# Shaping a minibinder against an Arthrobacter YgjP-like protein

The binder covers a strongly basic surface of the YgjP-like metallopeptidase domain-containing protein from Arthrobacter: an arginine-bearing loop, its flanking strands, and a helical face where lysines sit among hydrophobic side chains.

Target sequence: MTMRLYRRSMAARTAPRPKTIGRGTPGPPGDSVSVHTLSNGEAVVVRRTTRRKSGLSAFWENGQAVIAVPARLSLEDEGYWVPLMVAKLEQKARANKGRRQLPASNAALMERATFLSAKFLGSRAVPESVRWVTNQNTRWGSATPARKSIRISHHVQGMPEWVLDYVLLHELSHLIHPDHSPAFWAEMDGYPQLERAKAFLEGAAFAAARDFSGANDADDIDSE

Starting minibinder, 63 residues: MDFLDFLYSRDFDYFGLPDEDAKEIFEDVKKRFSREEIEASRDDFIFEFGRDAWDLVYRYLFQ

Here is the predicted structure of the unmutated complex.
């Protein structure tokens, strides 16, 4: 495998690289750190390194936006790219804000399931196992009552906590009622977020089926 | 050539999650560098790409 044959992969990675616009004012020699003030007054840290030959990176550091650039990047190109990179960084942060972090473990799921069973089901659903699974793409959760096991699709990761609680309660209720009888739904009447969680999952299924990323933002579906 | 210099030689550019091309680079990294060599570059990597990028890359390489 040769380096030259991989140049095409750069075209698939990111937004267009900056075009050099004539003769720019050179940045300071060597490695440096400076502050760039955006038009809204926000301060952004710019890190220049000689090791970086091309490309820009953007990240948060202790709540501060940092843009890492090649030391040779002109001041004019800095002025052009830094606001764009900050906007992309903030857009990515907003997209991630609509997603919960992954629950730490299957043990954390089990603890949550046990709590919900006690709170809403009088502890009548006692699972032997509750697990995150990656091989379940057509259901948010499933239960195997004979084994007292519950499986939660990894696609629920990043959803609001009250959605996960609904999925867990639904599968816990199947350990008591194998079908969707009136008795099954009566178990869940005490869950205050029931209709909201159902609506959220219907929206998520619709978006997944249409291959959208964030097409129906949470403010249309979820008022949390 | 250390780990970071190798990444730049491959035009590595990280913004958020690793993309498809980054996965190929990291498979080559596994062949070329020991865990100790990669970990020796931790502070320089974080300086260039941030802590979250390090945690993700470390998980990819060693998990």
């Amino acid at each position: 495998m040769t380096m030259r044959l991989y140049r095409r992969s750069m075209a698939a990675r990111t937004a267009p690289r900056p075009k050099t616009i004539g003769r720019g004012t050179p940045g300071p020699p060597g490695d440096s750190v400076s502050v760039h003030t955006l038009s809204n007054g926000e301060a952004v840290v710019v890190r220049r390194t000689t090791r970086r030959k091309s490309g820009l990176s953007a990240f948060w550091e202790n709540g501060q936006a940092v843009i890492a650039v090649p030391a040779r990047l002109s001041l004019e190109d800095e002025g052009y790219w830094v606001p764009l990179m900050v906007a992309k960084l903030e857009q990515k942060a907003r997209a991630n804000k609509g997603r919960r972090q992954l629950p730490a473990s299957n043990a954390a799921l089990m603890e949550r399931a046990t709590f919900l069973s006690a709170k809403f089901l009088g502890s009548r659903a006692v699972p032997e196992s509750v697990r995150w699974v990656t091989n379940q793409n057509t259901r948010w959760g499933s239960a195997t009552p004979a084994r007292k096991s519950i499986r939660i699709s990894h696609h629920v990761q990043g959803m609001p906590e009250w959605v996960l609680d609904y999925v867990l309660l639904h599968e816990l209720s199947h350990l008591i009622h194998p079908d969707h009888s009136p008795a099954f739904w009566a178990e869940m009447d005490g869950y205050p977020q029931l209709e909201r969680a159902k609506a959220f999952l219907e929206g998520a299924a619709f978006a997944a089926a249409r291959d959208f990323s964030g097409a129906n933002d949470a403010d249309d579906i979820d008022s949390e | 050539m250390d780990f970071l210099d190798f990444l730049y030689s491959r035009d590595f550019d990280y913004f958020g999650l690793p993309d498809e091309d980054a996965k190929e680079i990291f498979e080559d990294v596994k062949k070329r560098f020991s865990r100790e060599e990669i970990e020796a570059s931790r502070d320089d990597f974080i300086f260039e790409f941030g802590r979250d990028a390090w945690d993700l890359v470390y998980r990819y390489l060693f998990q």

All structures and binding effects were computed from modelled interfaces, not measured.

## 1. Y14Q and D19F

Together, Y14Q and D19F were predicted to leave affinity about unchanged. Binder loop position 14 only grazed target Ser57, whether as tyrosine or glutamine. In helix 2, replacing Asp19 removed a salt bridge to target Arg13, suggesting that this ion pair was dispensable. Neither change was kept.

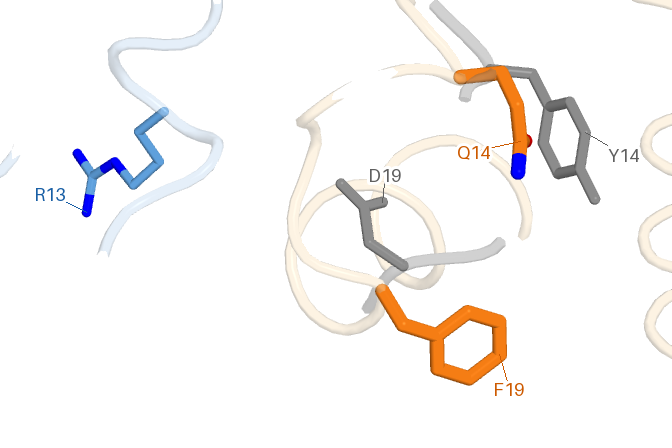
Y14Q and D19F near target Arg13, with old side chains gray, new ones orange and target residues blue. These views use one predicted model apiece and draw its polar contacts as dashes; only those that persist from model to model count as bonds in the text.

## 2. D13L and E24S

Against the starting design, the D13L and E24S candidate was predicted to bind about equally well. It adopted a different pose: loop residue Asp13 had made a backbone hydrogen bond to target Arg13, whereas Leu13 rested against target Gly55. Position 24, in helix 2, had no lasting contact either way. Both changes were dropped.

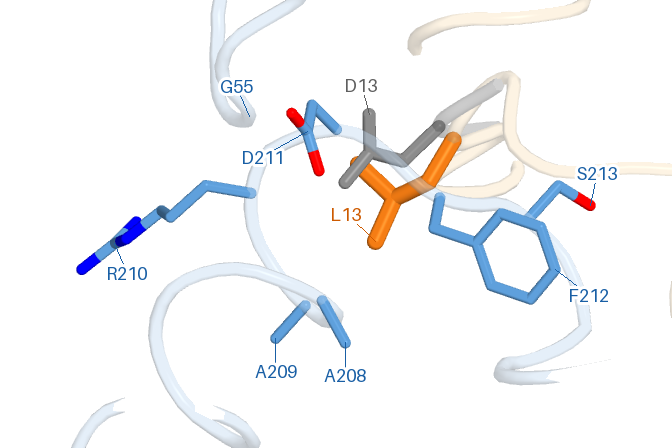
D13L with target Gly55 and Ala208 to Ser213, the old binder overlaid on the new pose.

## 3. F12M

The computed verdict on F12M was neutral. This binder loop residue brushed target Arg13 as phenylalanine and, after a shift in pose, Arg7 as methionine. Neither hydrophobic side chain seemed to contribute much, and Phe12 stayed.

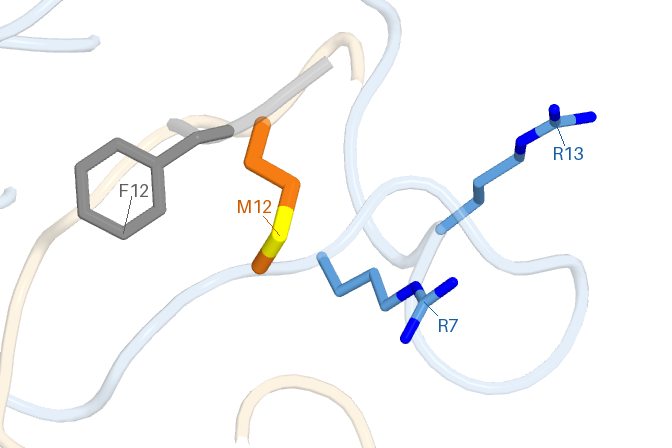
F12M beside target Arg7 and Arg13.

## 4. Y8F

Following Y8F, the binder was expected to hold the target more tightly. Both rings, projecting from helix 1, lay against target Arg51 and Arg52, though the pose shifted. Losing the hydroxyl may have made the ring easier to bury along the arginines' aliphatic stems. This became the best design so far.

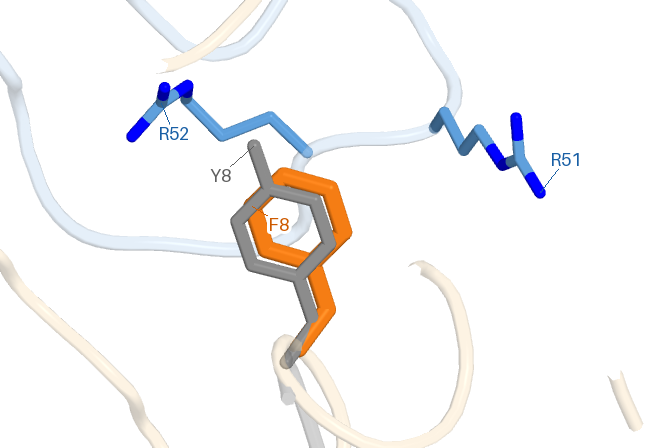
Y8F beside target Arg51 and Arg52.

## 5. A22L, F47P, E48Q and L56S

The combination of A22L, F47P, E48Q and L56S raised predicted affinity. In helix 3, Pro47 retained the backbone hydrogen bond to target Arg47 but gave up the ring's packing against Arg47 and Thr49. Gln48 stayed against target Thr49 and kept its backbone bond to Arg52, without glutamate's salt bridge. Positions 22 and 56, in helices 2 and 4, made no persistent contact.

As the pose shifted, binder Phe15 exchanged packing against target Met85 for Lys92, and binder Asp11 lost a salt bridge to target Arg17. These differences, mostly losses, do not explain the gain, and no single change can be credited. All four were carried forward.

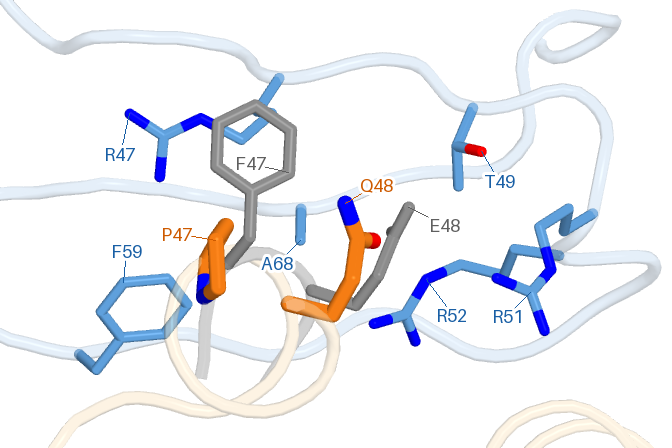
E48Q and F47P among target Arg47, Thr49, Arg51 and Arg52.

## 6. L4I and R59S

Compared with the best design so far, the L4I and R59S candidate bound better in the model. In helix 1, Ile4 leaned on target Arg51 as leucine had, while position 59 in helix 4 remained unengaged.

The pose moved, letting binder Asp13 hydrogen-bond to the backbone of target Ala58. Binder Phe15 settled against target Phe59 and Leu89 in place of Lys92, and Gln48 lost its packing with target Thr49. Better seating of the binder loop may explain the gain. Both changes were kept.

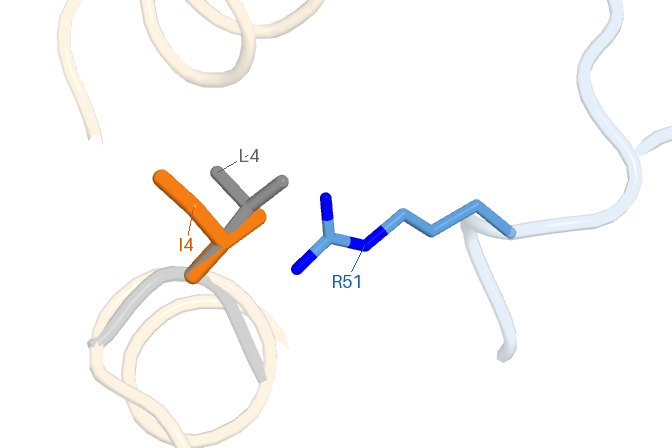
L4I beside target Arg51, the old binder overlaid on the new pose.

## 7. S56L

The reversion S56L came out neutral in the prediction. Neither side chain at this helix 4 position engaged the target steadily, which suggests that L56S mattered little to the earlier gain. Ser56 remained.

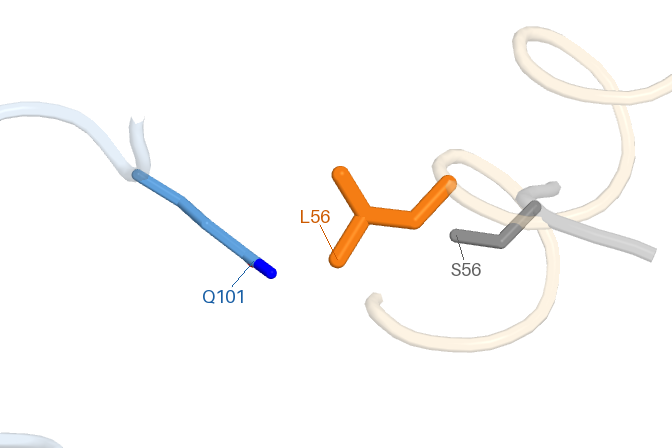
S56L near target Gln101.

## 8. F15Q

After F15Q, the binder was predicted to bind far less tightly. Loop residue Phe15 had nestled against target Phe59 and Leu89, with a backbone hydrogen bond to Lys92. The glutamine variant could not be placed reliably, but a polar amide probably suits that hydrophobic patch poorly. Phe15 was retained.

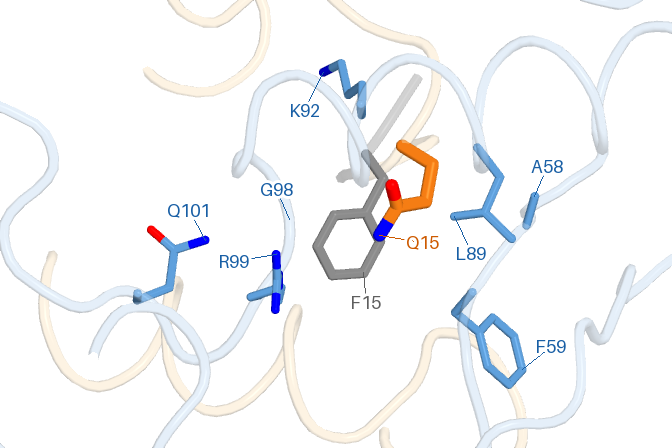
F15Q overlaid on the earlier pose, near target Phe59, Leu89 and Lys92.

## 9. F8Y and R10W

Pairing F8Y with R10W, both in helix 1, sharply reduced predicted affinity. Tyr8 still lay against target Arg51 and Arg52, and position 10 had no stable partner before or after. In the shifted pose, binder Gln48 gained packing with target Thr49, but Asp13 lost its packing with target Ser57 and its bond to Ala58, and Phe15 left target Phe59. The result fits the earlier preference for Phe8, although tryptophan may share the blame. Neither change was kept.

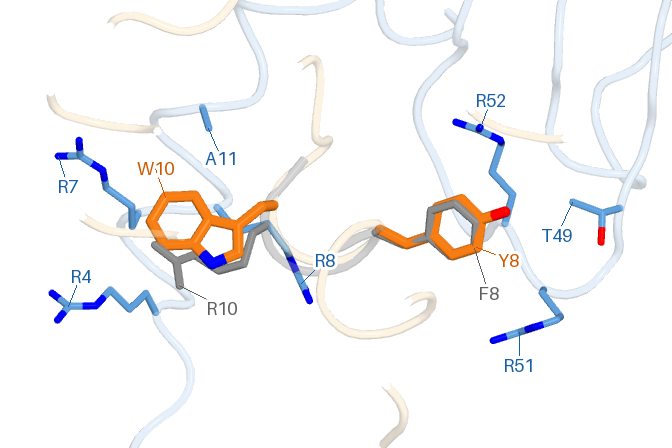
F8Y and R10W with target Arg7, Arg51 and Arg52, the old binder overlaid on the new pose.

## 10. D13E, G16S, Q48E and S56L

Relative to the best design so far, the candidate with D13E, G16S, Q48E and S56L was modelled to bind far worse. In the binder loop, Glu13 kept a hydrogen bond to target Ser57 but lost the packing there and the bond to Ala58. Gly16's backbone bond to target Lys88 gave way to a glancing contact between Ser16 and Lys92, and Phe15 came off target Phe59 and Leu89.

Binder Glu48 regained its salt bridge to target Arg52 and packing with Thr49, while Leu56 skimmed target Gln157. Disturbing the loop plausibly outweighed those additions, and all four changes were discarded.

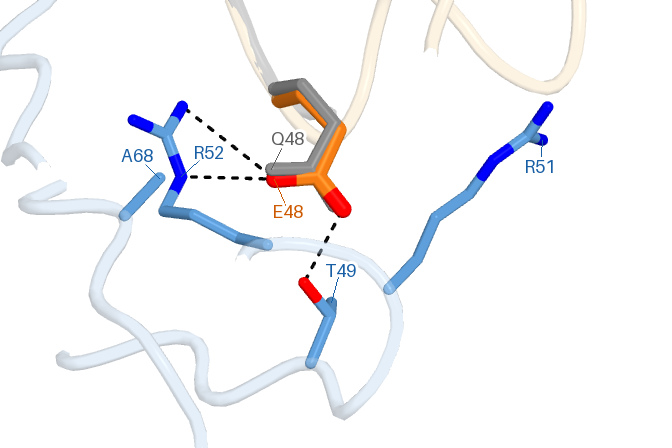
Q48E with target Thr49, Arg51, Arg52 and Ala68, the old binder overlaid on the new pose.

## 11. V57L

For V57L, the prediction was an improvement. Neither residue at this helix 4 position made sustained contact with the target, although binder Phe15 gained packing against target Lys92. The effect was presumably indirect, perhaps through better filling of the binder's core. Leu57 was carried forward.

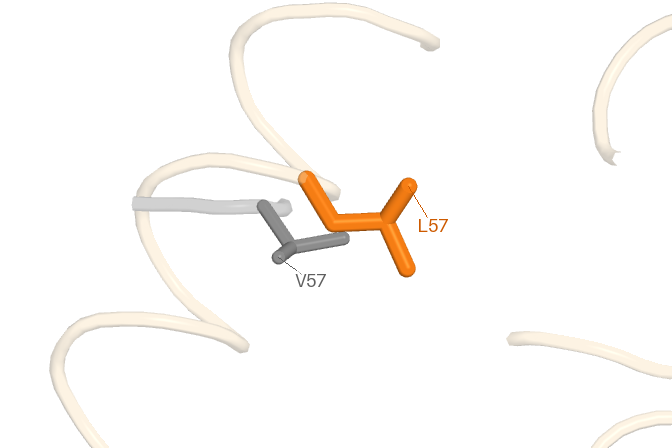
V57L, with no target residue close enough to be drawn.

## 12. F49K

With F49K, much weaker binding was expected. Phe49, in helix 3, had only lightly touched target Arg52, Ser57 and Phe59, yet the lysine variant had no dependable pose. The ring may support the binder's fold beside the interface, where a positive charge would also face a basic surface. The change was rejected.

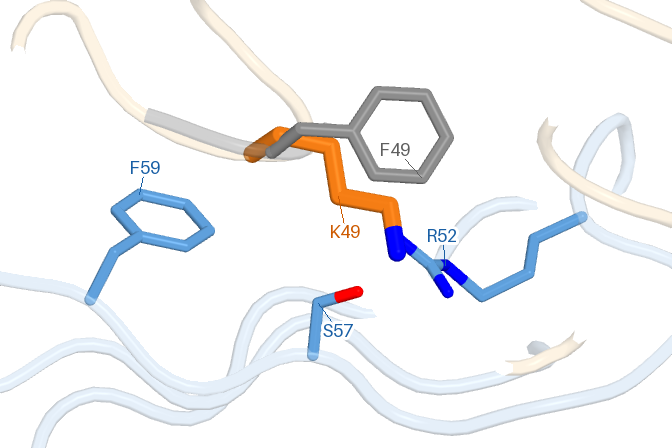
F49K overlaid on the earlier pose, near target Arg52, Ser57 and Phe59.

## 13. F15I

The F15I change roughly preserved predicted affinity. Isoleucine stayed against target Leu89 and Lys92, traded Phe59 for Lys88, and lacked the backbone bond to Lys92. As the pose shifted, target Ser54 hydrogen-bonded to binder Asp11 instead of the Phe8 backbone. Set beside F15Q, this suggests that hydrophobicity matters more here than aromaticity. Phe15 stayed.

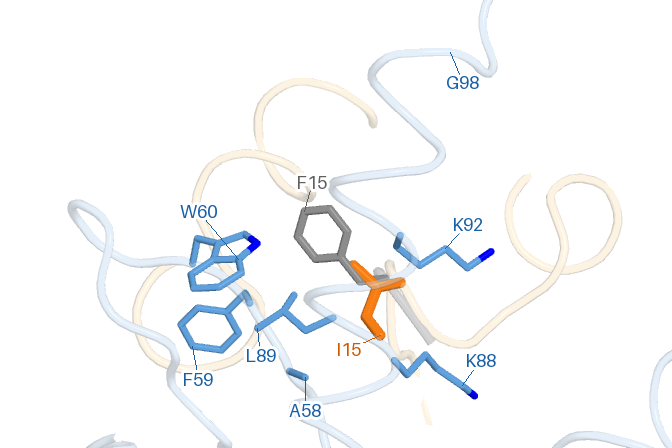
F15I among target Phe59, Lys88, Leu89 and Lys92.

## 14. D13L

Against the best design so far, D13L alone was predicted to bind far worse. Leucine could not reproduce aspartate's hydrogen bond to the target Ala58 backbone and merely grazed Leu56 and Ser57. Binder Phe8 and Phe12 lost their backbone bonds to target Ser54 and Ser57, and Phe15 left target Phe59. Candidate 2 had tolerated leucine, perhaps because Asp13 was not then anchoring the loop to this strand. Asp13 was retained.

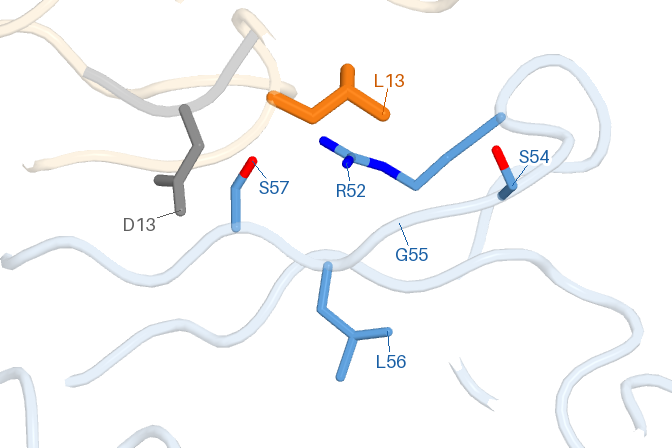
D13L with target Arg52 and Ser54 to Ser57, the old binder overlaid on the new pose.

## 15. F8T

In the calculation, F8T was a major setback. Threonine kept the contact with target Arg52 and the backbone bond to Ser54 but no longer lay against Arg51. It is probably too small to span both arginines, and its branching is also unfavorable in helices. Phe8 remained.

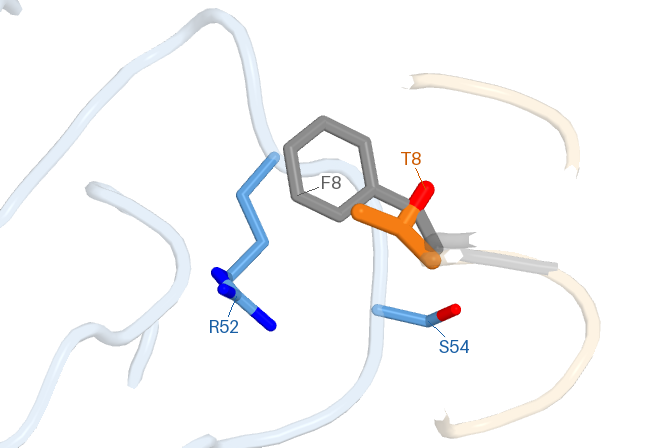
F8T with target Arg52 and Ser54, the old binder overlaid on the new pose.

## 16. D11L and D52H

Following D11L and D52H, the binder was expected to hold far less tightly. Loop residue Asp11 had only skirted target Ser54 and Gly55, and Asp52 in helix 4 had no regular partner. No reliable pose emerged, and the contacts do not explain the loss, though removing two acids may have weakened attraction to this basic site. Neither change was kept.

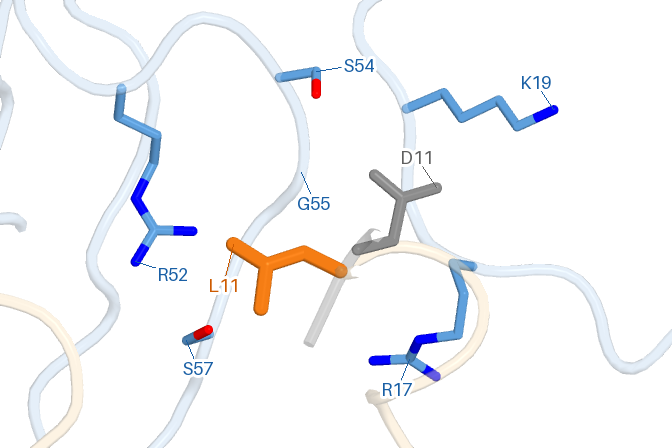
D11L overlaid on the earlier pose, near target Arg17, Ser54 and Gly55.

## 17. D13Y and Q48D

Combining D13Y and Q48D severely compromised predicted affinity. Binder Tyr13 moved onto target Leu56, abandoning Ser57 and Ala58. Asp48, probably too short, lost glutamine's side-chain hydrogen bonds to target Thr49 and Arg52, keeping only the backbone bond to Arg52.

As with D13L alone, the backbone bonds to target Ser54 and Ser57 disappeared. Binder Phe15 slid from target Phe59 to Lys88, and Asp11 gained a bond to target Ser54. Either change could have contributed, and both were dropped.

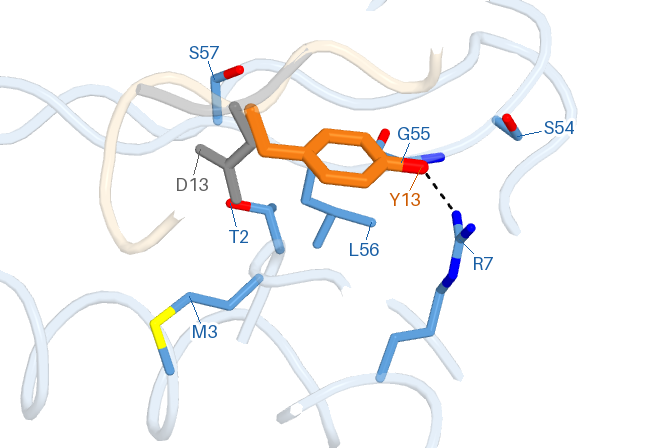
D13Y with target Ser54 to Ser57, the old binder overlaid on the new pose.

## What this target wants from a binder

The best design overall was candidate 11, carrying L4I, Y8F, A22L, F47P, E48Q, L56S, V57L and R59S. It was predicted to bind far better than the start, with a confidently modelled interface.

Final sequence: MDFIDFLFSRDFDYFGLPDEDLKEIFEDVKKRFSREEIEASRDDFIPQFGRDAWDSLYSYLFQ

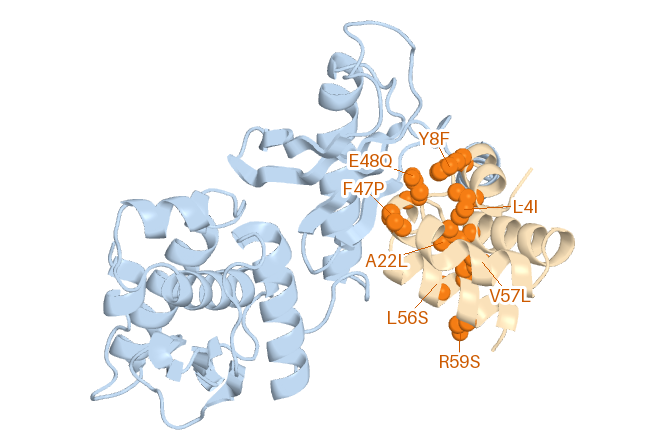
The final complex, with the target pale blue, the binder pale orange and changed side chains as orange spheres.

The predictions favor surrounding target Arg51 with acids (binder Asp2, Asp5 and Asp44) and nonpolar side chains (Ile4 and Phe8), with the ring also reaching target Arg52. In the binder loop, they favor a short hydrogen-bond acceptor, Asp13, facing the target Ala58 backbone, and phenylalanine or isoleucine at position 15 against target Leu89. From helix 3, Pro47 made a backbone bond to target Arg47, and Gln48 bonded to Thr49 and Arg52. Binder Phe49 and Leu57 were preferred despite little or no direct contact.

In this pose, the predictions argue against a small residue at binder position 8, a bulky one at 13, a polar one at 15 or lysine at 49, and more tentatively against removing Asp11 and Asp52 together.